The target is a DUF7674 domain-containing protein from Pseudoalteromonas, and the sequence used here may be a single domain of it. Its site is mostly helical and mixes aromatic and aliphatic side chains with charged ones.

Target sequence: METFSKATTHAFALGYVEQAQRYLSFMAEKLVNTEAKVIEYIDVYYVETLFWGASSHTIAVGWPLMPGSLQKLYINFHGKAPQN

Starting design, a 94-residue minibinder: SSKSAAEKIRELVDEALKNDDVFVIAEIAEFVEKLIFNNDIDDPDEIDEIIELLEEFLKFLNKKKDDEDEDEKEIIELTIISISIQKDYLEYIQ

In silico complex, binder last:
């Protein structure tokens, strides 16, 4: 699942915003009405690693486009929005 | 010419299905994930083929889960979640 997280960040870095948004929309939809084990998996293996190593530009473009459910998971884990 | 992502995934799934080592099976699942997300697969027929391969892999993993001790069972459960998400993603983009 970390590969999917890296692909999302990479798509934002390359300007493939619609592709990145498709990935994020899928993951946000997957969180709805699912098991706690699956939510924890997505949180730890997808959300935790989003924007790792990303430039300030990539974060500025990508973070505002994240679904609210994924932003909440990110902030809950990291304590703040991503910064570089 | 060059192998498709589906052909590479078929080889990986076939290798996993004959393997008894849970850590090797989990590593193979990680390579399958890399092939799906690093290759921008958009051919509907190739997507259908990969979905069928992932369904075969899931059947194997669920059967394998019942035969392992607690530590190895946890690794198989994480692998099942990963492969299920990959399959659901491919169904989502169709």
């Amino acid at each position: 699942m970390e590969t999917f997280s890296k692909a999302t960040t990479h798509a934002f870095a390359l300007g493939y915003v619609e592709q990145a948004q498709r990935y994020l929309s899928f993951m946000a939809e997957k969180l709805v009405n699912t098991e706690a084990k699956v939510i924890e998996y997505i949180d730890v293996y997808y959300v935790e690693t989003l924007f790792w190593g990303a430039s300030s530009h990539t974060i500025a473009v990508g973070w505002p486009l994240m679904p609210g459910s994924l932003q909440k998971l990110y902030i809950n884990f990291h304590g703040k929005a991503p910064q570089n | 010419s060059s192998k498709s992502a589906a052909e590479k995934i078929r080889e990986l799934v076939d290798e996993a299905l004959k393997n008894d080592d849970v850590f090797v099976i989990a590593e193979i699942a990680e390579f399958v994930e890399k092939l799906i997300f690093n290759n921008d697969i958009d051919d509907p027929d190739e997507i259908d083929e990969i979905i069928e391969l992932l369904e075969e892999f899931l059947k194997f993993l669920n059967k394998k889960k019942d035969d392992e001790d607690e530590d190895e069972k946890e690794i198989i459960e994480l692998t099942i979640i990963s492969i299920s998400i990959q399959k659901d993603y491919l169904e989502y983009i169709q």

The binder faces this site with its second and fourth helices. All structures and binding outcomes below are computational estimates, and none has been measured. Each step makes one or more swaps in the incumbent, the best design so far.

As a result of D40W/Y92F, predicted affinity holds about level. The binder's loop residue Asp40 only grazes the target's Gln19, whereas tryptophan lies against Gln19, Arg22 and Tyr23. In helix 4, Phe92 keeps the tyrosine's contact with the target's Phe26. The added contact brings no evident benefit, and the starting design remains the incumbent.

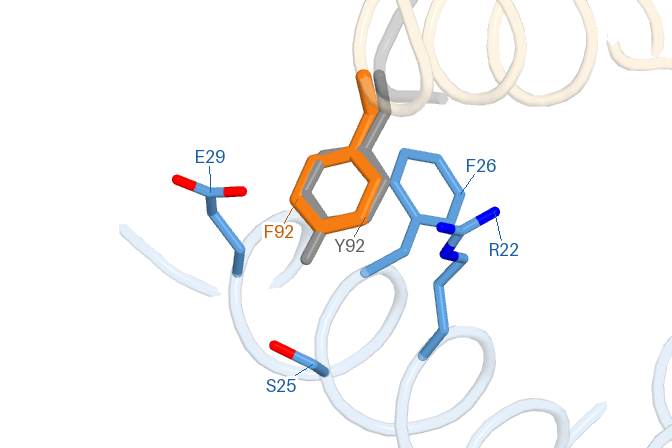
Y92F, with the old side chain in gray, the new in orange, and the target's Arg22, Ser25, Phe26 and Glu29 in blue. Throughout, dashed lines are the polar contacts of just the one model drawn; the text counts only contacts that most of the models share.

D40N appears to have little effect on predicted binding. Asparagine brushes the target's Gln19 as lightly as aspartate does, so the charge at this peripheral position seems unimportant.

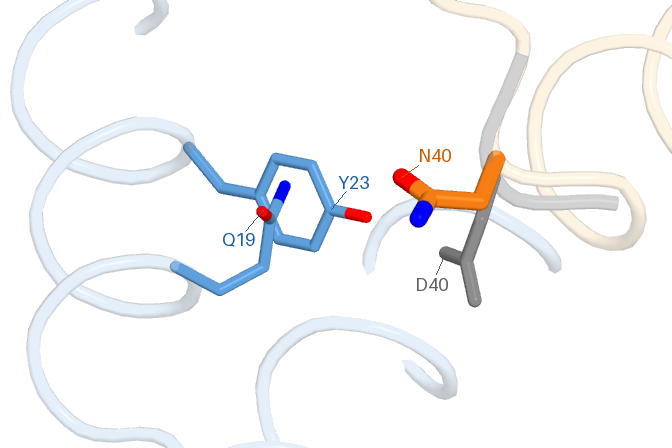
D40N beside the target's Gln19 and Tyr23.

The L78Y variant and the incumbent are expected to bind about equally. In helix 4, Leu78 rests on the target's Tyr41. Tyrosine retains that contact, reaches Lys37 and hydrogen-bonds to Glu40, yet these additions bring no advantage.

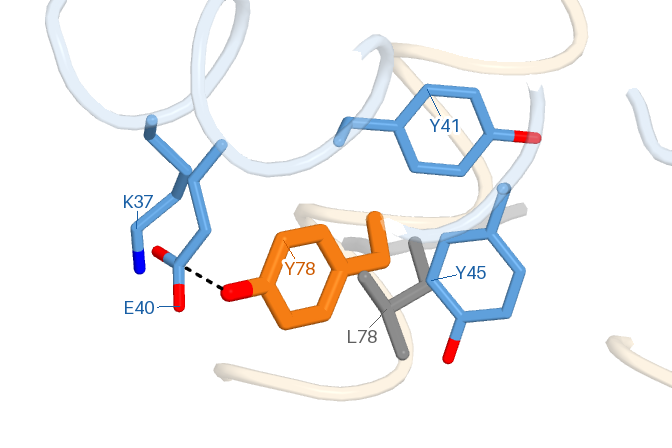
L78Y with the target's Lys37, Glu40, Tyr41 and Tyr45.

With E33H, predicted affinity decreases. Glu33, in helix 2, touches the target's Met1 and Thr3 and hydrogen-bonds to the Met1 backbone. Histidine does the same, so the contacts do not explain the loss, although a negative charge may be preferable near the target's amino terminus.

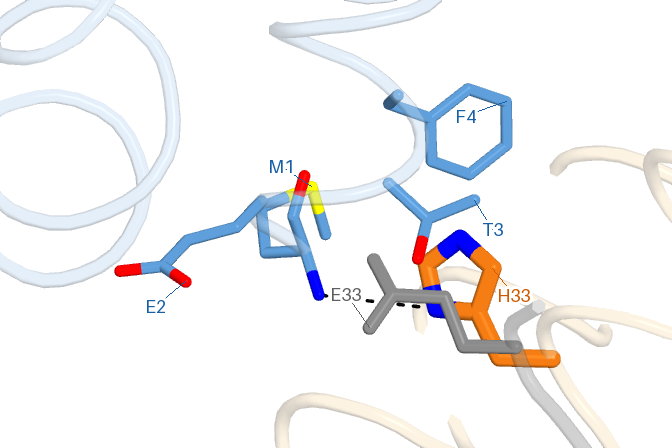
E33H with the target's Met1, Glu2, Thr3 and Phe4.

Y89Q appears to impair predicted binding severely. Tyr89, in helix 4, sits among the target's Phe4, Tyr23 and Phe26, and the variant cannot be placed reliably on the target. A smaller, polar amide is probably a poor substitute for a ring in this aromatic cluster.

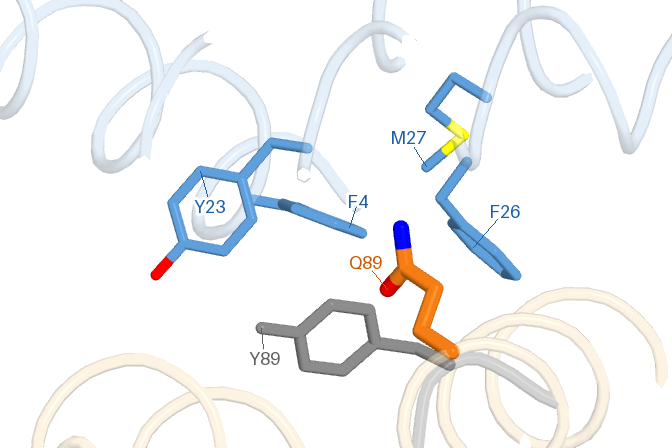
Y89Q, laid onto the earlier design's pose, with the target's Phe4, Tyr23, Phe26 and Met27.

Compared with the incumbent, the I81V/D88M variant is predicted to bind far more weakly. In helix 4, Ile81 lies against the target's Lys37, Val38 and Tyr41, while Asp88 touches Phe26 and forms a salt bridge with Lys30. Valine shortens one side chain and methionine removes the other's charge. The variant's placement is uncertain, and either swap could be responsible.

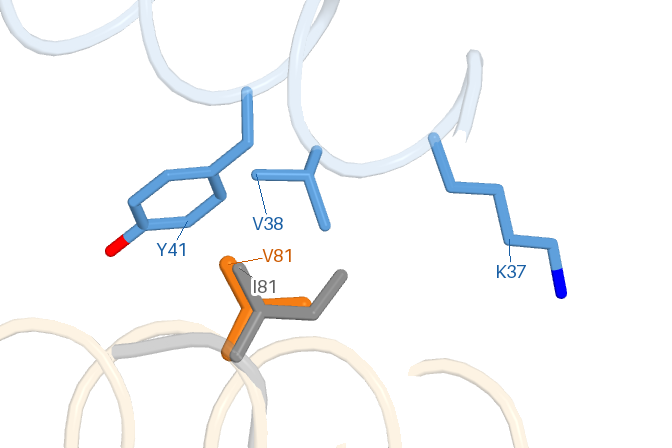
I81V, laid onto the earlier design's pose, with the target's Lys37, Val38 and Tyr41.

As a result of D88F alone, computed affinity falls sharply, again with no dependable binding orientation. Phenylalanine cannot form the salt bridge to the target's Lys30, and its bulk may crowd the interface. Having Phe26 nearby on the target does not seem enough to make this a hydrophobic position.

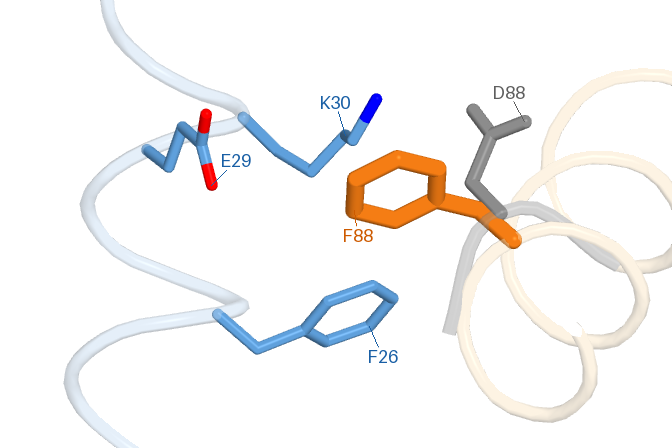
D88F with the target's Phe26, Glu29 and Lys30.

E33Q/Y89I appears to weaken modelled binding greatly, and no trustworthy arrangement of the complex emerges. The pair removes both the charge beside the target's Met1 and the ring among its Phe4, Tyr23 and Phe26. The effects cannot be separated, but the result agrees with Y89Q in suggesting that the ring matters.

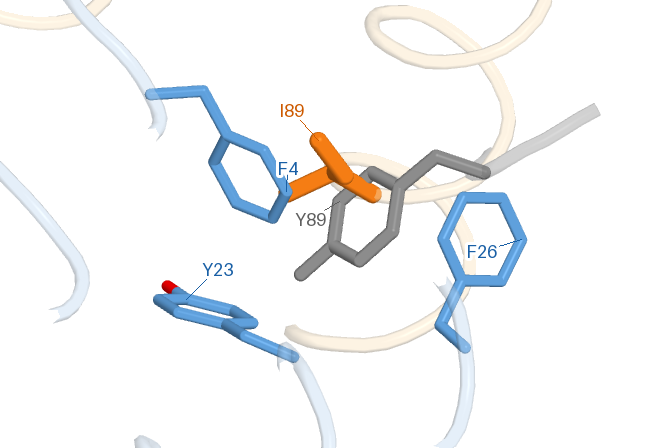
Y89I with the target's Phe4, Tyr23 and Phe26.

The L78D variant is predicted to bind about as well as the incumbent. Aspartate still touches the target's Tyr41. The binder's Ser82 loses its hydrogen bond to that tyrosine, while its Glu33 gains one to the target's Phe4 backbone. Since leucine, tyrosine and aspartate fare alike, position 78 seems permissive.

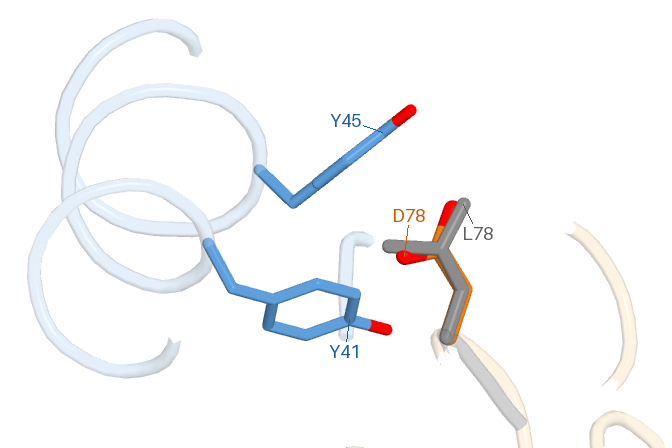
L78D with the target's Tyr41 and Tyr45.

With D88N/Y92M, predicted affinity drops. Met92 preserves the contact with the target's Phe26, and Asn88 touches Phe26 and Lys30 but cannot form the salt bridge. A new bridge from the binder's Glu74 to the target's Lys37 does not make up the difference. Y92M may contribute, but every variant lacking Asp88 has fared worse, which points to the lost charge.

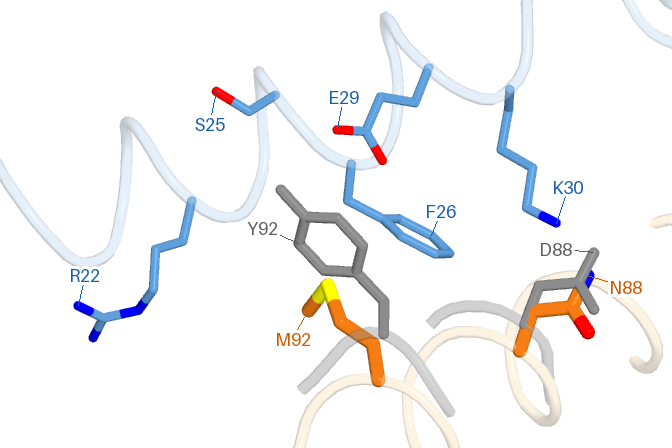
D88N/Y92M with the target's Arg22, Ser25, Phe26, Glu29 and Lys30.

K34V/I85L appears to improve predicted binding, and the variant becomes the incumbent. Position 34, in helix 2, only skims the target's Thr3 as either lysine or valine. In helix 4, Ile85 contacts the target's Met1, Phe26, Tyr41 and Ile42, whereas leucine keeps Met1 and Tyr41 and trades the others for Lys30. The binder's Phe37 and Gln86 also reach the target's Met1, and its Glu33 hydrogen-bonds to the Thr3 backbone. Those same additions accompany D40W/Y92F without benefit, however, and neither swap can be credited alone.

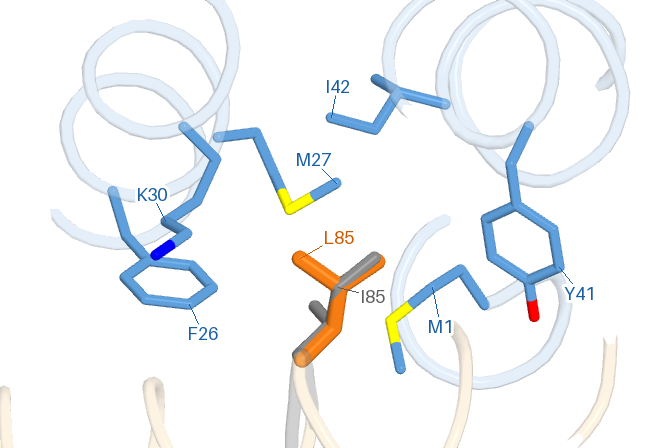
I85L with the target's Met1, Phe26, Met27, Lys30, Tyr41 and Ile42.

Against this new incumbent, the L85F variant is expected to bind much more weakly. Phenylalanine keeps the leucine's partners on the target and adds Val38 and Ile42, while the binder's recently gained contacts with Met1 and the Thr3 backbone disappear. Although it touches more, the rigid ring may fit this pocket badly and displace the binder.

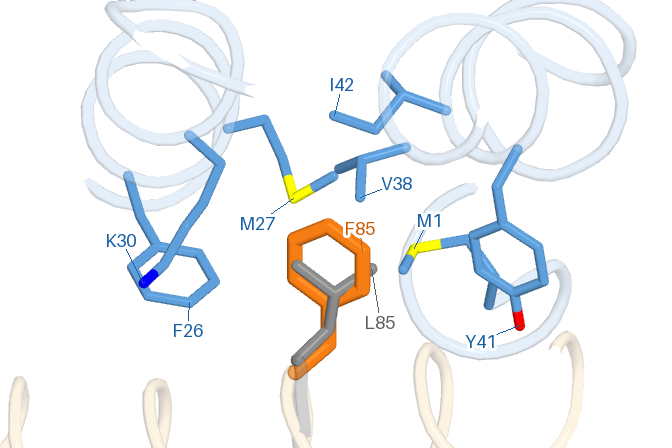
L85F with the target's Met1, Phe26, Met27, Lys30, Val38, Tyr41 and Ile42.

As a result of N38L, computed affinity is essentially unchanged. Asn38, at the edge of the interface in helix 2, hardly meets the target's Thr3. Leucine makes fuller contact with it, but the incumbent stands.

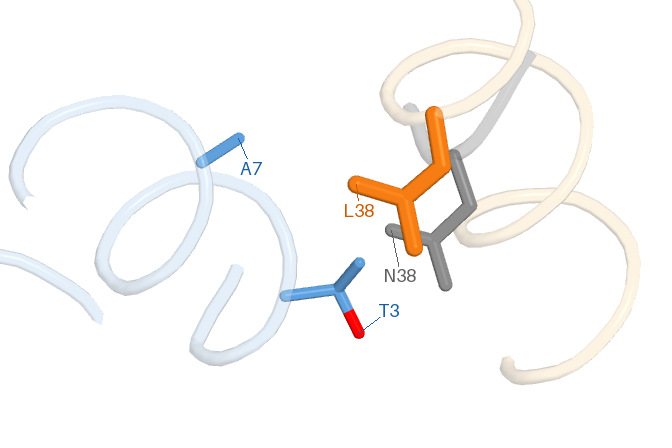
N38L with the target's Thr3 and Ala7.

L85M appears to strengthen modelled binding and is carried forward. Where leucine meets the target's Met1, Lys30 and Tyr41, methionine settles against Phe26, Met27, Lys30 and Ile42, and the binder's Phe37 gains Thr3 and Tyr23. The Met1 and Thr3 backbone contacts lost with L85F vanish here too, so their loss alone is unlikely to explain that result. A flexible, unbranched chain can probably follow this hydrophobic pocket better than a branched chain or a ring.

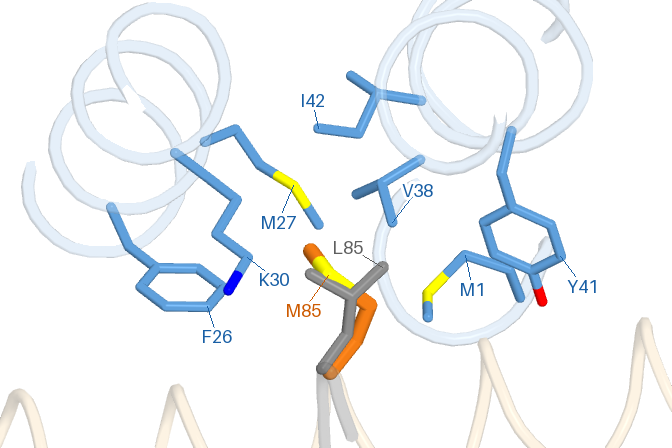
L85M with the target's Met1, Phe26, Met27, Lys30, Val38, Tyr41 and Ile42.

The E77Q/S82Y variant is predicted to bind more weakly than the incumbent. In helix 4, Glu77 by now has only marginal contact with the target's Lys37, and glutamine hydrogen-bonds to it. Tyr82 keeps the serine's contact with the target's Tyr41 and adds Met1. These gains do not account for the decline, which could reflect lost charge at 77 or excess bulk at 82.

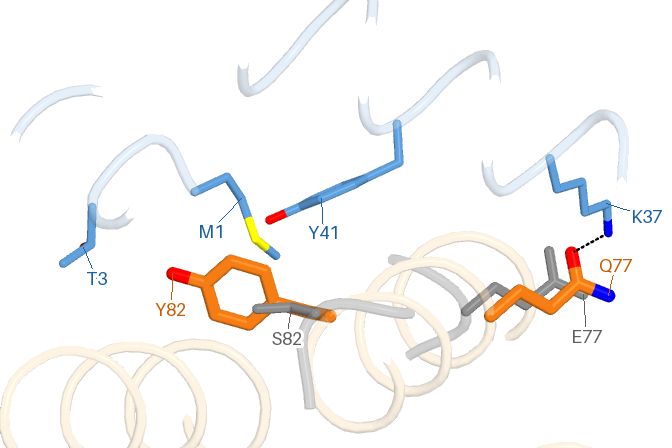
E77Q/S82Y with the target's Met1, Thr3, Lys37 and Tyr41.

With F37L, predicted affinity increases, giving a new incumbent. In helix 2, leucine touches the same target residues as phenylalanine, namely Thr3, Phe4, Ala7 and Tyr23. The contacts therefore offer no explanation, though the smaller side chain may fit this patch more comfortably.

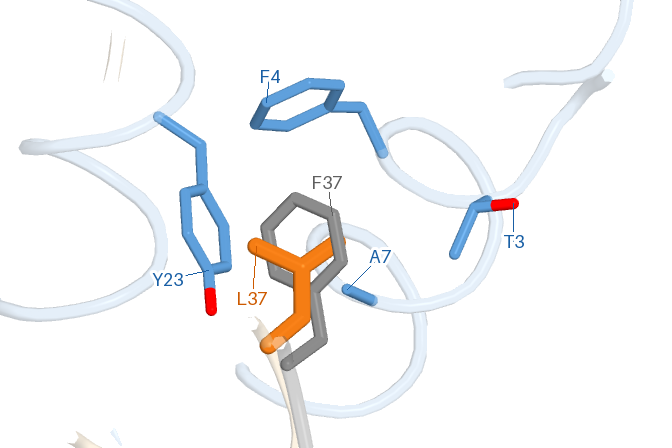
F37L with the target's Thr3, Phe4, Ala7 and Tyr23.

N38F appears to leave predicted binding about the same and is not retained. Asn38 has no consistent target contact in the incumbent, whereas phenylalanine reaches the target's Ala7 and His10, and the binder's Leu37 gains a backbone hydrogen bond to the target's Tyr23. As with N38L, extra contact at this edge seems to add little.

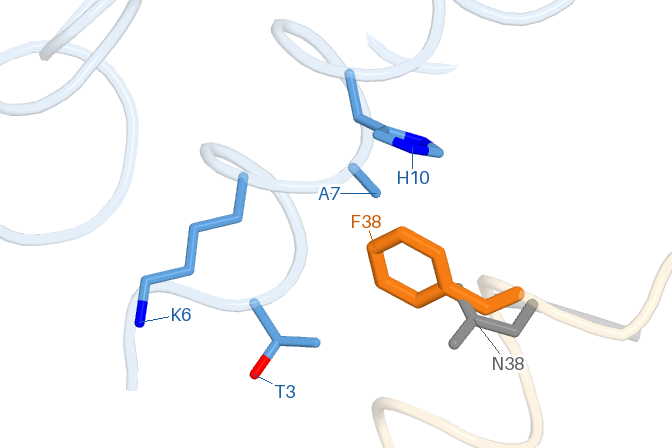
N38F with the target's Thr3, Lys6, Ala7 and His10.

The best design overall is thus K34V/F37L/I85M. It is predicted to bind far better than the starting design, and its interface is modelled with confidence.

Final design: SSKSAAEKIRELVDEALKNDDVFVIAEIAEFVEVLILNNDIDDPDEIDEIIELLEEFLKFLNKKKDDEDEDEKEIIELTIISISMQKDYLEYIQ

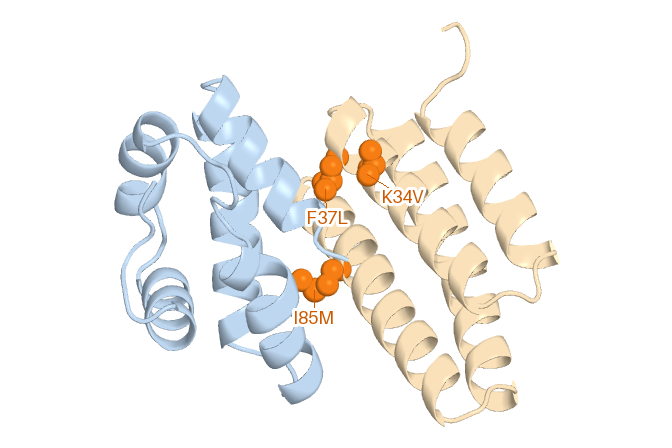
The whole final complex, with the target in pale blue, the binder in pale orange, and the side chains that differ from the start as orange spheres.

For this target, the predictions favor a well-fitted hydrophobic center. Binder position 85 does best with flexible methionine against the target's Phe26, Met27, Lys30, Tyr41 and Ile42. Position 89 seems to need an aromatic ring among the target's Phe4, Tyr23 and Phe26, and position 37 prefers leucine to phenylalanine beside Thr3, Phe4, Ala7 and Tyr23.

Around that center, the predictions favor binder Asp88 paired with the target's Lys30, and glutamate over histidine at 33, near Thr3. The binder's Ile81 and Ser82, both against the target's Tyr41, are reasonable to keep, although each is changed only alongside another swap, and the contribution of its Val34 is likewise unresolved. The changes to avoid are phenylalanine at 85, loss of the charge at 88 and loss of the ring at 89, while enlarging side chains at 38, 40 or 78 adds contact with no predicted gain.